Tuning a minibinder against a LuxR-type helix-turn-helix protein

The target is an HTH luxR-type domain-containing protein from Comamonas testosteroni, possibly just one domain of it. Its site is a mostly helical surface that mixes hydrophobic and positively charged side chains.

Target sequence: MLRERFKSLTPREFEALRYYVRGGSLAEIAERLNRSIKTVGSQKMTAMRKLEAKSNQELMAFCLNSGMFHQ

Starting binder, 82 residues: SEEEEEEELRDRDLVMAVVPFVAELLESLGGKDTEAMAEEFREWLEKNRGEFTPRQREGLIAELAKNYPLAAQAAAEVFAQP

Folding the sequences together gives this model.
């Protein structure tokens, strides 16, 4: 179940999400990845939808229970 | 050079996002079935092969080869396709 949701994410969505769950603001992520803030925001929202996280709090809980973001 | 270093850091960011994904695939399969992990990774990579520049492709293969040789081989095969 969880594996299938993560498999639906693109590499760009993984990139943005990794920084976001570590506390990065959209502006900091955009600068780091050389993308617009609009693009990073869209990528985060799409990733949340694919993971079925309805809030930032659910997203953070979801990621903390995954080995993928334990850095 | 500063530009070259910045490009390397951005390439590394993408590569380093994929490696934990591969690790999670293996863990979800019980942590031992590296052949099954590599096949699931291959399928994902085929869907996403256009997301990688040639430099990122090389970096991904090299990084995966450190701990996930079957995933590295799968990546090499996917990226060798026309």
């Amino acid at each position: 179940m969880l594996r299938e949701r993560f498999k639906s994410l693109t590499p760009r969505e993984f990139e943005a999400l990794r920084y976001y769950v570590r506390g990065g603001s959209l502006a900091e992520i955009a600068e780091r990845l050389n993308r617009s803030i609009k693009t990073v925001g869209s990528q985060k929202m799409t990733a949340m939808r694919k993971l079925e996280a309805k809030s930032n709090q659910e997203l953070m809980a979801f990621c903390l229970n995954s080995g993928m973001f334990h850095q | 050079s500063e530009e070259e270093e910045e490009e390397e850091l951005r390439d590394r960011d993408l590569v380093m996002a994929v490696v934990p994904f591969v690790a999670e695939l293996l863990e979800s399969l019980g942590g031992k079935d590296t052949e099954a992990m590599a096949e699931e990774f291959r399928e994902w990579l085929e869907k996403n092969r256009g997301e990688f520049t040639p430099r990122q492709r090389e970096g991904l293969i090299a990084e995966l080869a450190k701990n996930y040789p079957l995933a590295a081989q799968a990546a090499a095969e996917v990226f060798a396709q026309p």

Every structure and outcome here reflects how a computational model sees the interface, and none is measured. Target residues are always labelled as such; all others are the binder's. Initially, the binder's first helix lies across target Phe14 and Met68, and its second covers target Pro11. Each round makes two replacements in the parent sequence, the best design so far, so their separate effects can only be inferred.

Round 1 combines p.Ser28Ala and p.Leu70Arg. Ser28 hydrogen-bonds to target Arg3, while Leu70 has no lasting target contact. The result is a predicted loss, and the parent sequence stays. The variant cannot be placed reliably, so a missing hydrogen bond or a disturbed fold is only a guess.

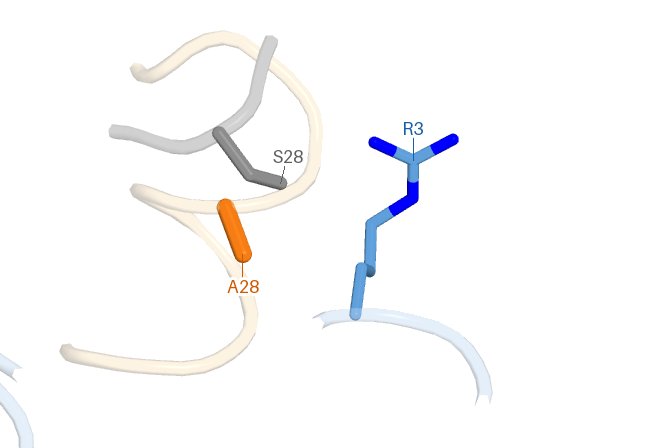
p.Ser28Ala is overlaid on the earlier pose beside target Arg3, with the old side chain gray, the new one orange and the target's residues blue. The close-ups each come from a single predicted structure, whose polar contacts are dashed; the text goes by what most predictions agree on, which may be fewer bonds.

Round 2 tries p.Leu9Arg and p.Glu27Arg, at first-helix positions that do not consistently touch the target. The modelled interface improves, and both are kept. Arg9 hydrogen-bonds to the backbone of target Arg32, which may outweigh their like charges. Arg27 finds no regular partner.

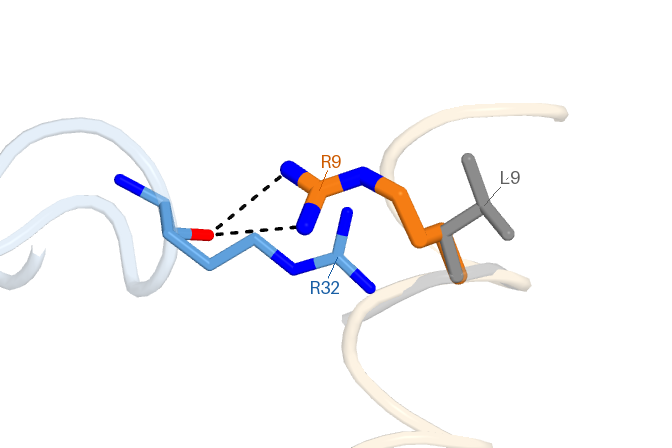
p.Leu9Arg is shown beside target Arg32.

Round 3 makes p.Arg9Glu, at that hydrogen bond, and p.Trp44Tyr. In the second helix, Trp44 rests against target Lys7, Pro11 and Phe14 and hydrogen-bonds to the backbone of target Leu9. The pair is computed to be unfavorable. Tyr44 preserves those interactions and Glu9 forms a salt bridge with target Arg32, so the contacts offer no clear explanation.

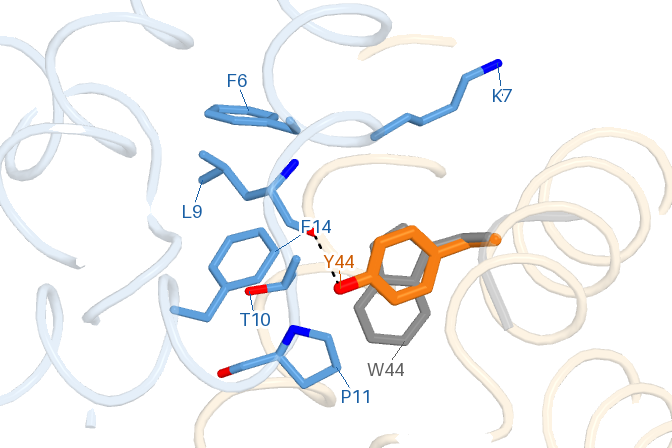
p.Trp44Tyr appears among target Phe6, Lys7, Leu9, Thr10, Pro11 and Phe14.

Round 4 pairs p.Trp44Phe, at the same tryptophan, with p.Leu14Tyr, where leucine meets target Pro11 and Glu15. This variant is expected to be a much weaker binder, and no trustworthy arrangement emerges. Phenylalanine cannot donate tryptophan's hydrogen bond and Tyr14 may be too bulky, but both explanations are speculative.

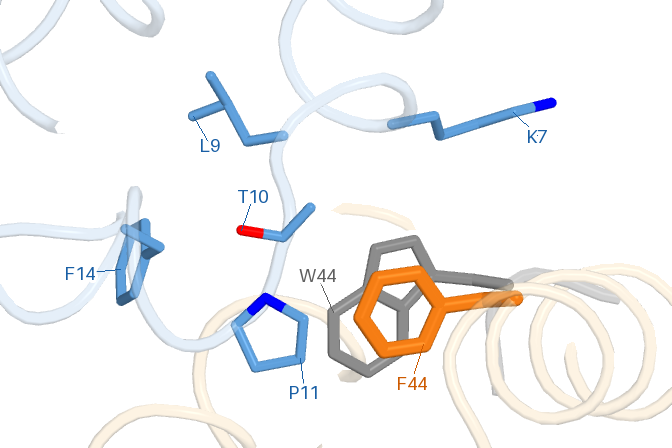
p.Trp44Phe is drawn with target Lys7, Leu9, Thr10, Pro11 and Phe14.

Round 5 introduces p.Pro20Ile and p.Phe21Tyr midway along the first helix. Both old residues touch target Met68, and Phe21 also meets target Lys7 and Phe14. The calculation disfavors the change. Ile20 only grazes the surface, and Tyr21 contacts target Phe6 and Phe14 alone, suggesting a poorer fit around the methionine.

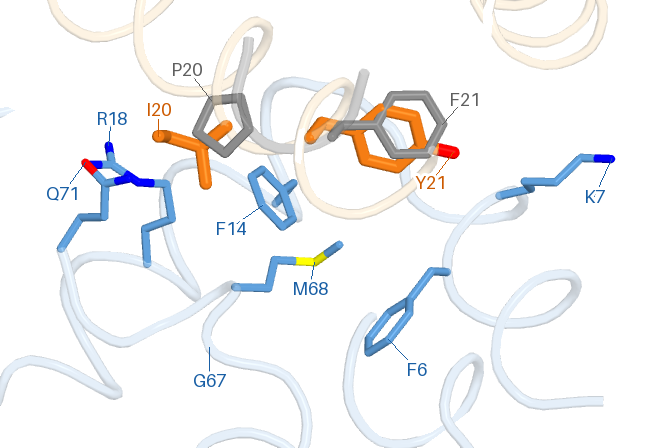
p.Pro20Ile and p.Phe21Tyr are shown near target Phe6, Lys7, Phe14, Arg18 and Met68.

Round 6 tests p.Leu14Glu and p.Ser28Met. Leu14 lies against target Pro11 and Glu15, and Ser28 bonds to target Arg3. The modelled interface deteriorates. The binder shifts, with Met28 reaching target Leu2, Phe6 and Met68, while Glu14 disengages and Asp13 and Trp44 lose hydrogen bonds. Repulsion between Glu14 and target Glu15 may contribute.

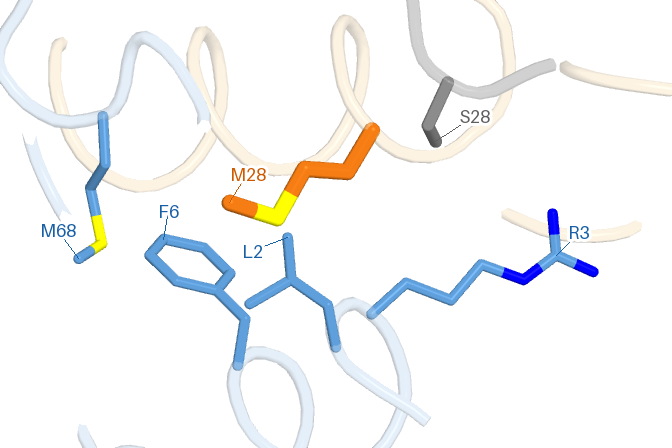
p.Ser28Met appears with target Leu2, Arg3, Phe6 and Met68.

Round 7 puts p.Glu40Tyr and p.Glu51Tyr into the second helix. Glu40 forms salt bridges with target Arg3 and Lys7, and Glu51 with target Arg12. A large predicted loss follows. The tyrosines still touch those partners, and Tyr40 hydrogen-bonds to target Glu4, but neutral rings apparently cannot substitute for charge pairing.

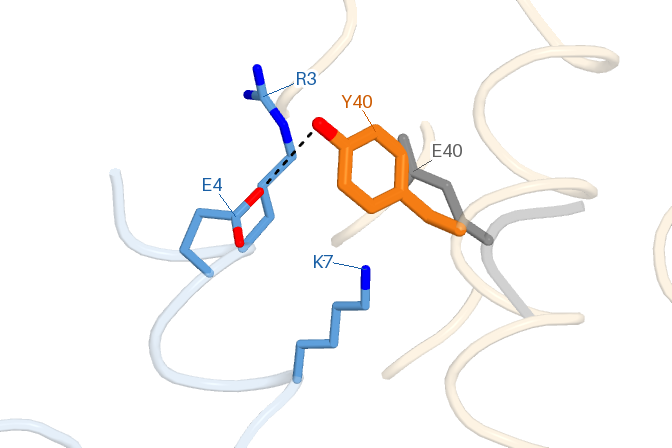
p.Glu40Tyr is shown with target Arg3, Glu4 and Lys7.

Round 8 brings p.Pro20Ala and p.Glu24Phe. Both old residues contact target Met68, and Glu24 hydrogen-bonds to the backbone of target Gly67. The variant is expected to be a much stronger binder and becomes the parent sequence. Ala20 keeps its contact, Phe24 settles against target Arg3, Phe6, Ser66 and Met68, and Arg27 now bonds to the backbone of target Ser66. Covering this partly hydrophobic patch with a ring plausibly helps, although alanine may share the credit.

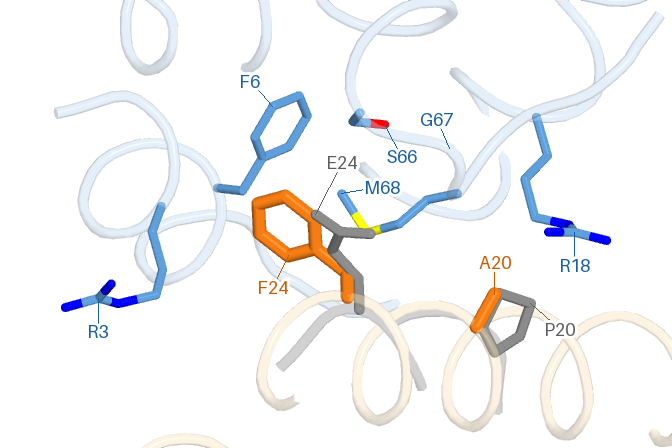
p.Glu24Phe and p.Pro20Ala are drawn with target Arg3, Phe6, Arg18, Ser66, Gly67 and Met68.

Round 9 alters that ring and that backbone-bonding arginine through p.Phe24Tyr and p.Arg27Ile. This combination is disfavored by the calculation. Tyr24 keeps the same neighbors, whereas Ile27 cannot bond to target Ser66, making it the likelier cause.

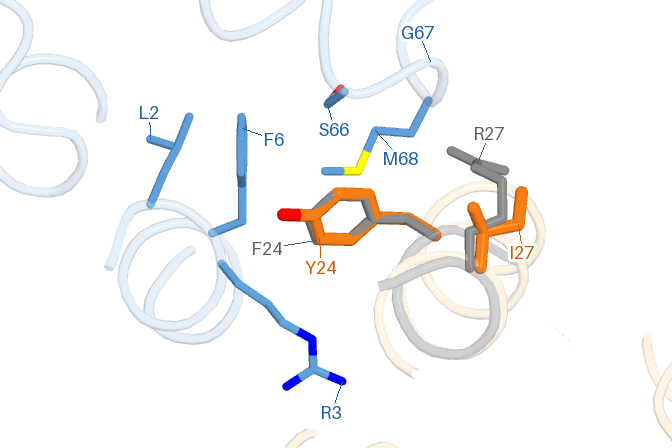
p.Phe24Tyr and p.Arg27Ile appear near target Arg3, Phe6, Ser66 and Met68.

Round 10 makes p.Ala20Asp and p.Ser28Ile, where the old residues touch target Met68 and Arg3, respectively. The modelled interface deteriorates sharply. Ile28 retains its contact, while Asp20 leaves the methionine, touches target Phe69 and forms a salt bridge with target Arg18. Placing a charge beside hydrophobic surface may cost more than the bridge returns.

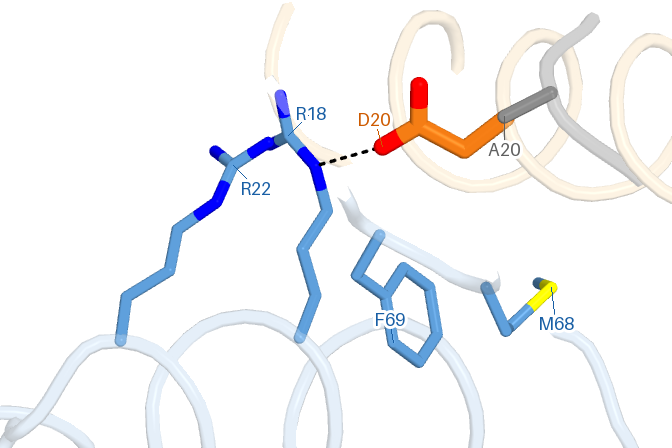
p.Ala20Asp is shown with target Arg18, Arg22, Met68 and Phe69.

Round 11 enlarges two side chains with p.Asp13Glu and p.Phe24Trp. Asp13 hydrogen-bonds to target Tyr19, and Phe24 covers the patch around target Phe6. The pair is computed to be highly unfavorable. Both keep their partners, and Trp24 even adds target Lys7 and a bond to the backbone of target Ser66. Ala20 loses target Met68, which might reflect crowding, but the contacts explain little.

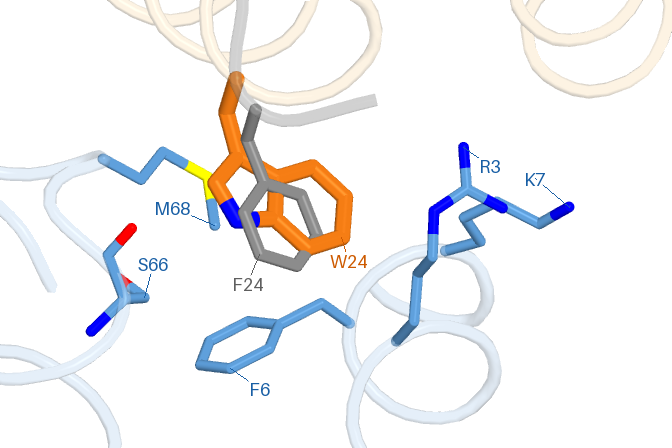
p.Phe24Trp appears among target Arg3, Phe6, Lys7, Ser66 and Met68.

Round 12 tries p.Leu25Phe and p.Arg27Glu. Leu25 leans on target Arg3 and Lys7, and Arg27 bonds to target Ser66. The predicted loss is large. Phe25 keeps only the lysine, Glu27 merely brushes the serine, and Trp44 loses target Phe14. Removing the hydrogen-bond donor at 27 probably matters, perhaps alongside the extra bulk at 25.

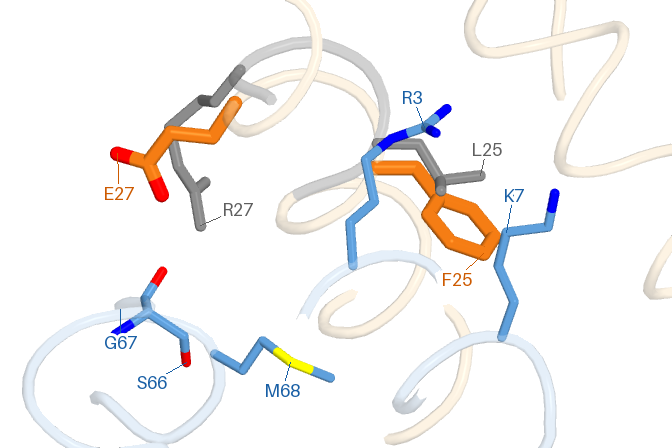
p.Leu25Phe and p.Arg27Glu are drawn with target Arg3, Lys7, Ser66, Gly67 and Met68.

Round 13 combines p.Ala20Pro and p.Phe24Tyr. Both old residues meet target Met68, with Phe24 also against target Arg3, Phe6 and Ser66. This is a predicted gain, and both enter the parent sequence. Those contacts persist, Asp13 gains a salt bridge with target Arg18, and Ala17 moves onto target Phe14 and Glu15. Proline may subtly reseat the helix. Tyr24 looks acceptable here, adding to the suspicion about Ile27 in round 9.

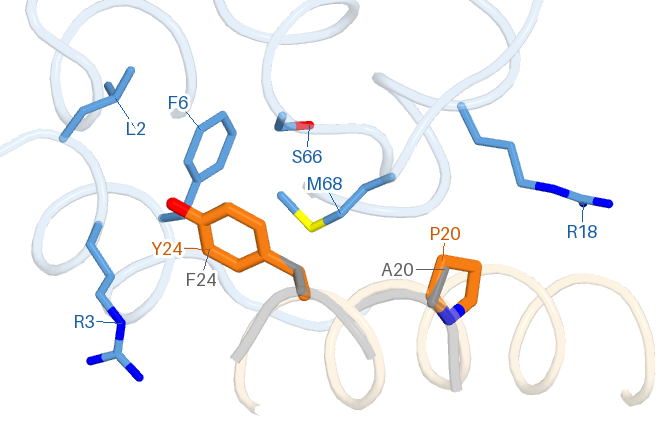
p.Ala20Pro and p.Phe24Tyr are shown near target Arg3, Phe6, Arg18, Ser66 and Met68.

Round 14 introduces p.Leu25Tyr and p.Glu51Phe. Leu25 touches target Lys7 and shares a backbone hydrogen bond with target Arg3, while Glu51 pairs with target Arg12. The calculation strongly disfavors them. Tyr25 keeps both neighbors without that bond, and Phe51 lies against target Thr10, Pro11 and Arg12. As in round 7, the missing salt bridge is a likely cost.

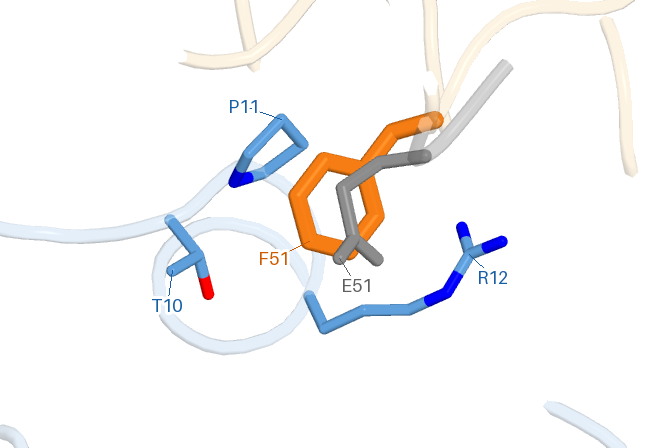
p.Glu51Phe appears beside target Thr10, Pro11 and Arg12.

Round 15 tests p.Pro20Trp and p.Phe21Ala. Pro20 touches target Met68, and Phe21 spans target Lys7, Phe14 and Met68. A much weaker binder is expected. Trp20 reaches target Phe14, Leu17, Arg18, Cys63 and Met68, and Ala21 touches target Phe6 and Phe14, but Asp13 and Glu40 lose salt bridges to target Arg18 and Arg3, respectively. Relocating the bulk seems to disturb the wider fit.

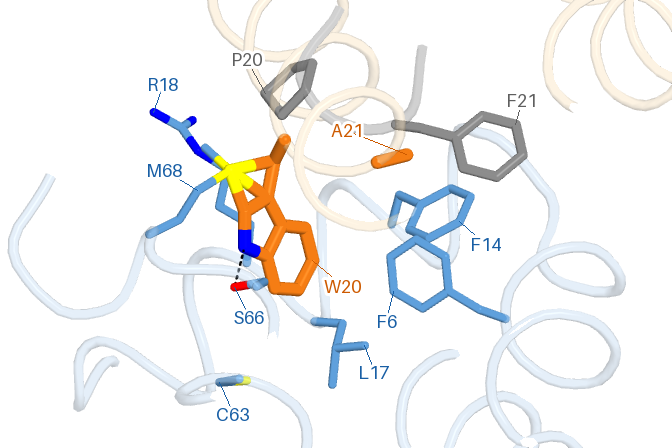
p.Pro20Trp and p.Phe21Ala are drawn with target Phe6, Phe14, Leu17, Arg18, Cys63 and Met68.

Round 16 makes p.Pro20Leu and p.Leu29Arg, at residues resting on target Met68 and Arg3, respectively. The change is computed to be unfavorable. Both contacts survive, but Arg29 brings positive charge close to target Arg3, and Ala17 loses target Phe14 and Glu15. Either effect could be responsible.

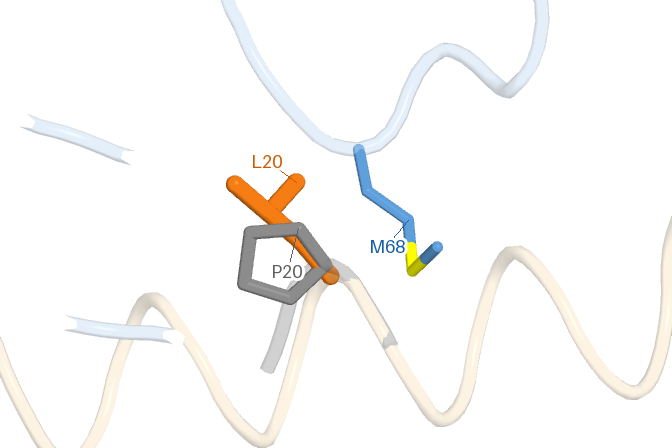
p.Pro20Leu is shown beside target Met68.

Round 17 pairs p.Pro20Ile with p.Asn48Thr. Pro20 contacts target Met68, and Asn48, in the second helix, contacts target Pro11. The modelled interface deteriorates markedly. Both partners remain, yet Asp13 loses its bridge to target Arg18 and Ala17 again leaves target Phe14 and Glu15. This fits a role for proline in seating the helix, though Thr48 may also contribute.

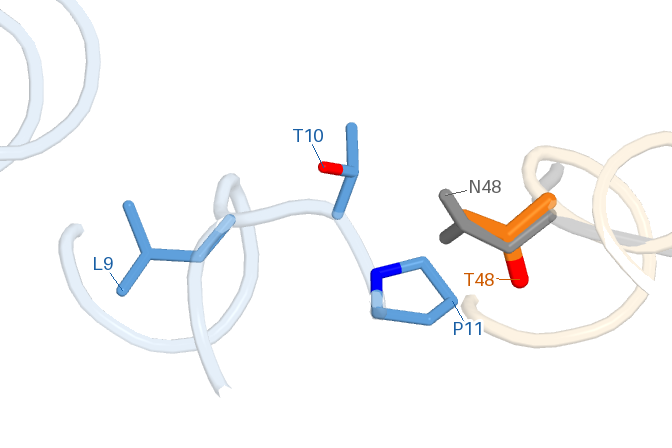
p.Asn48Thr appears with target Leu9, Thr10 and Pro11.

The best design comes from round 13 and carries p.Leu9Arg, p.Glu24Tyr and p.Glu27Arg. Its interface is confidently predicted, and it is expected to be a much stronger binder than the start.

Final sequence: SEEEEEEERRDRDLVMAVVPFVAYLLRSLGGKDTEAMAEEFREWLEKNRGEFTPRQREGLIAELAKNYPLAAQAAAEVFAQP

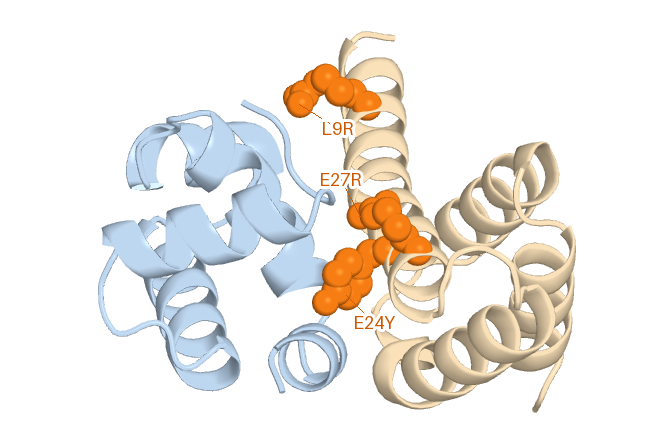
The whole final complex shows the target in pale blue and the binder in pale orange, with side chains that differ from the start as orange spheres.

For this target, the predictions favor a hydrophobic center bordered by polar contacts. Leu14, Ala17, Phe21 and Trp44 cover the area around target Pro11 and Phe14, while phenylalanine or tyrosine at 24 covers target Phe6 and Met68. Position 20 suits compact proline or alanine. Around the edge, acidic side chains at 13, 40 and 51 pair with the target's arginines and lysine, and Arg27 donates a hydrogen bond to the backbone of target Ser66.

The predictions argue against bulky or charged residues at 20, tryptophan at 24, aromatics at 25, positive charge at 29, and trading salt bridges or the Arg27 hydrogen bond for hydrophobic bulk. Each warning rests on paired replacements, but together they suggest that extra contact seldom pays when it disturbs the existing fit.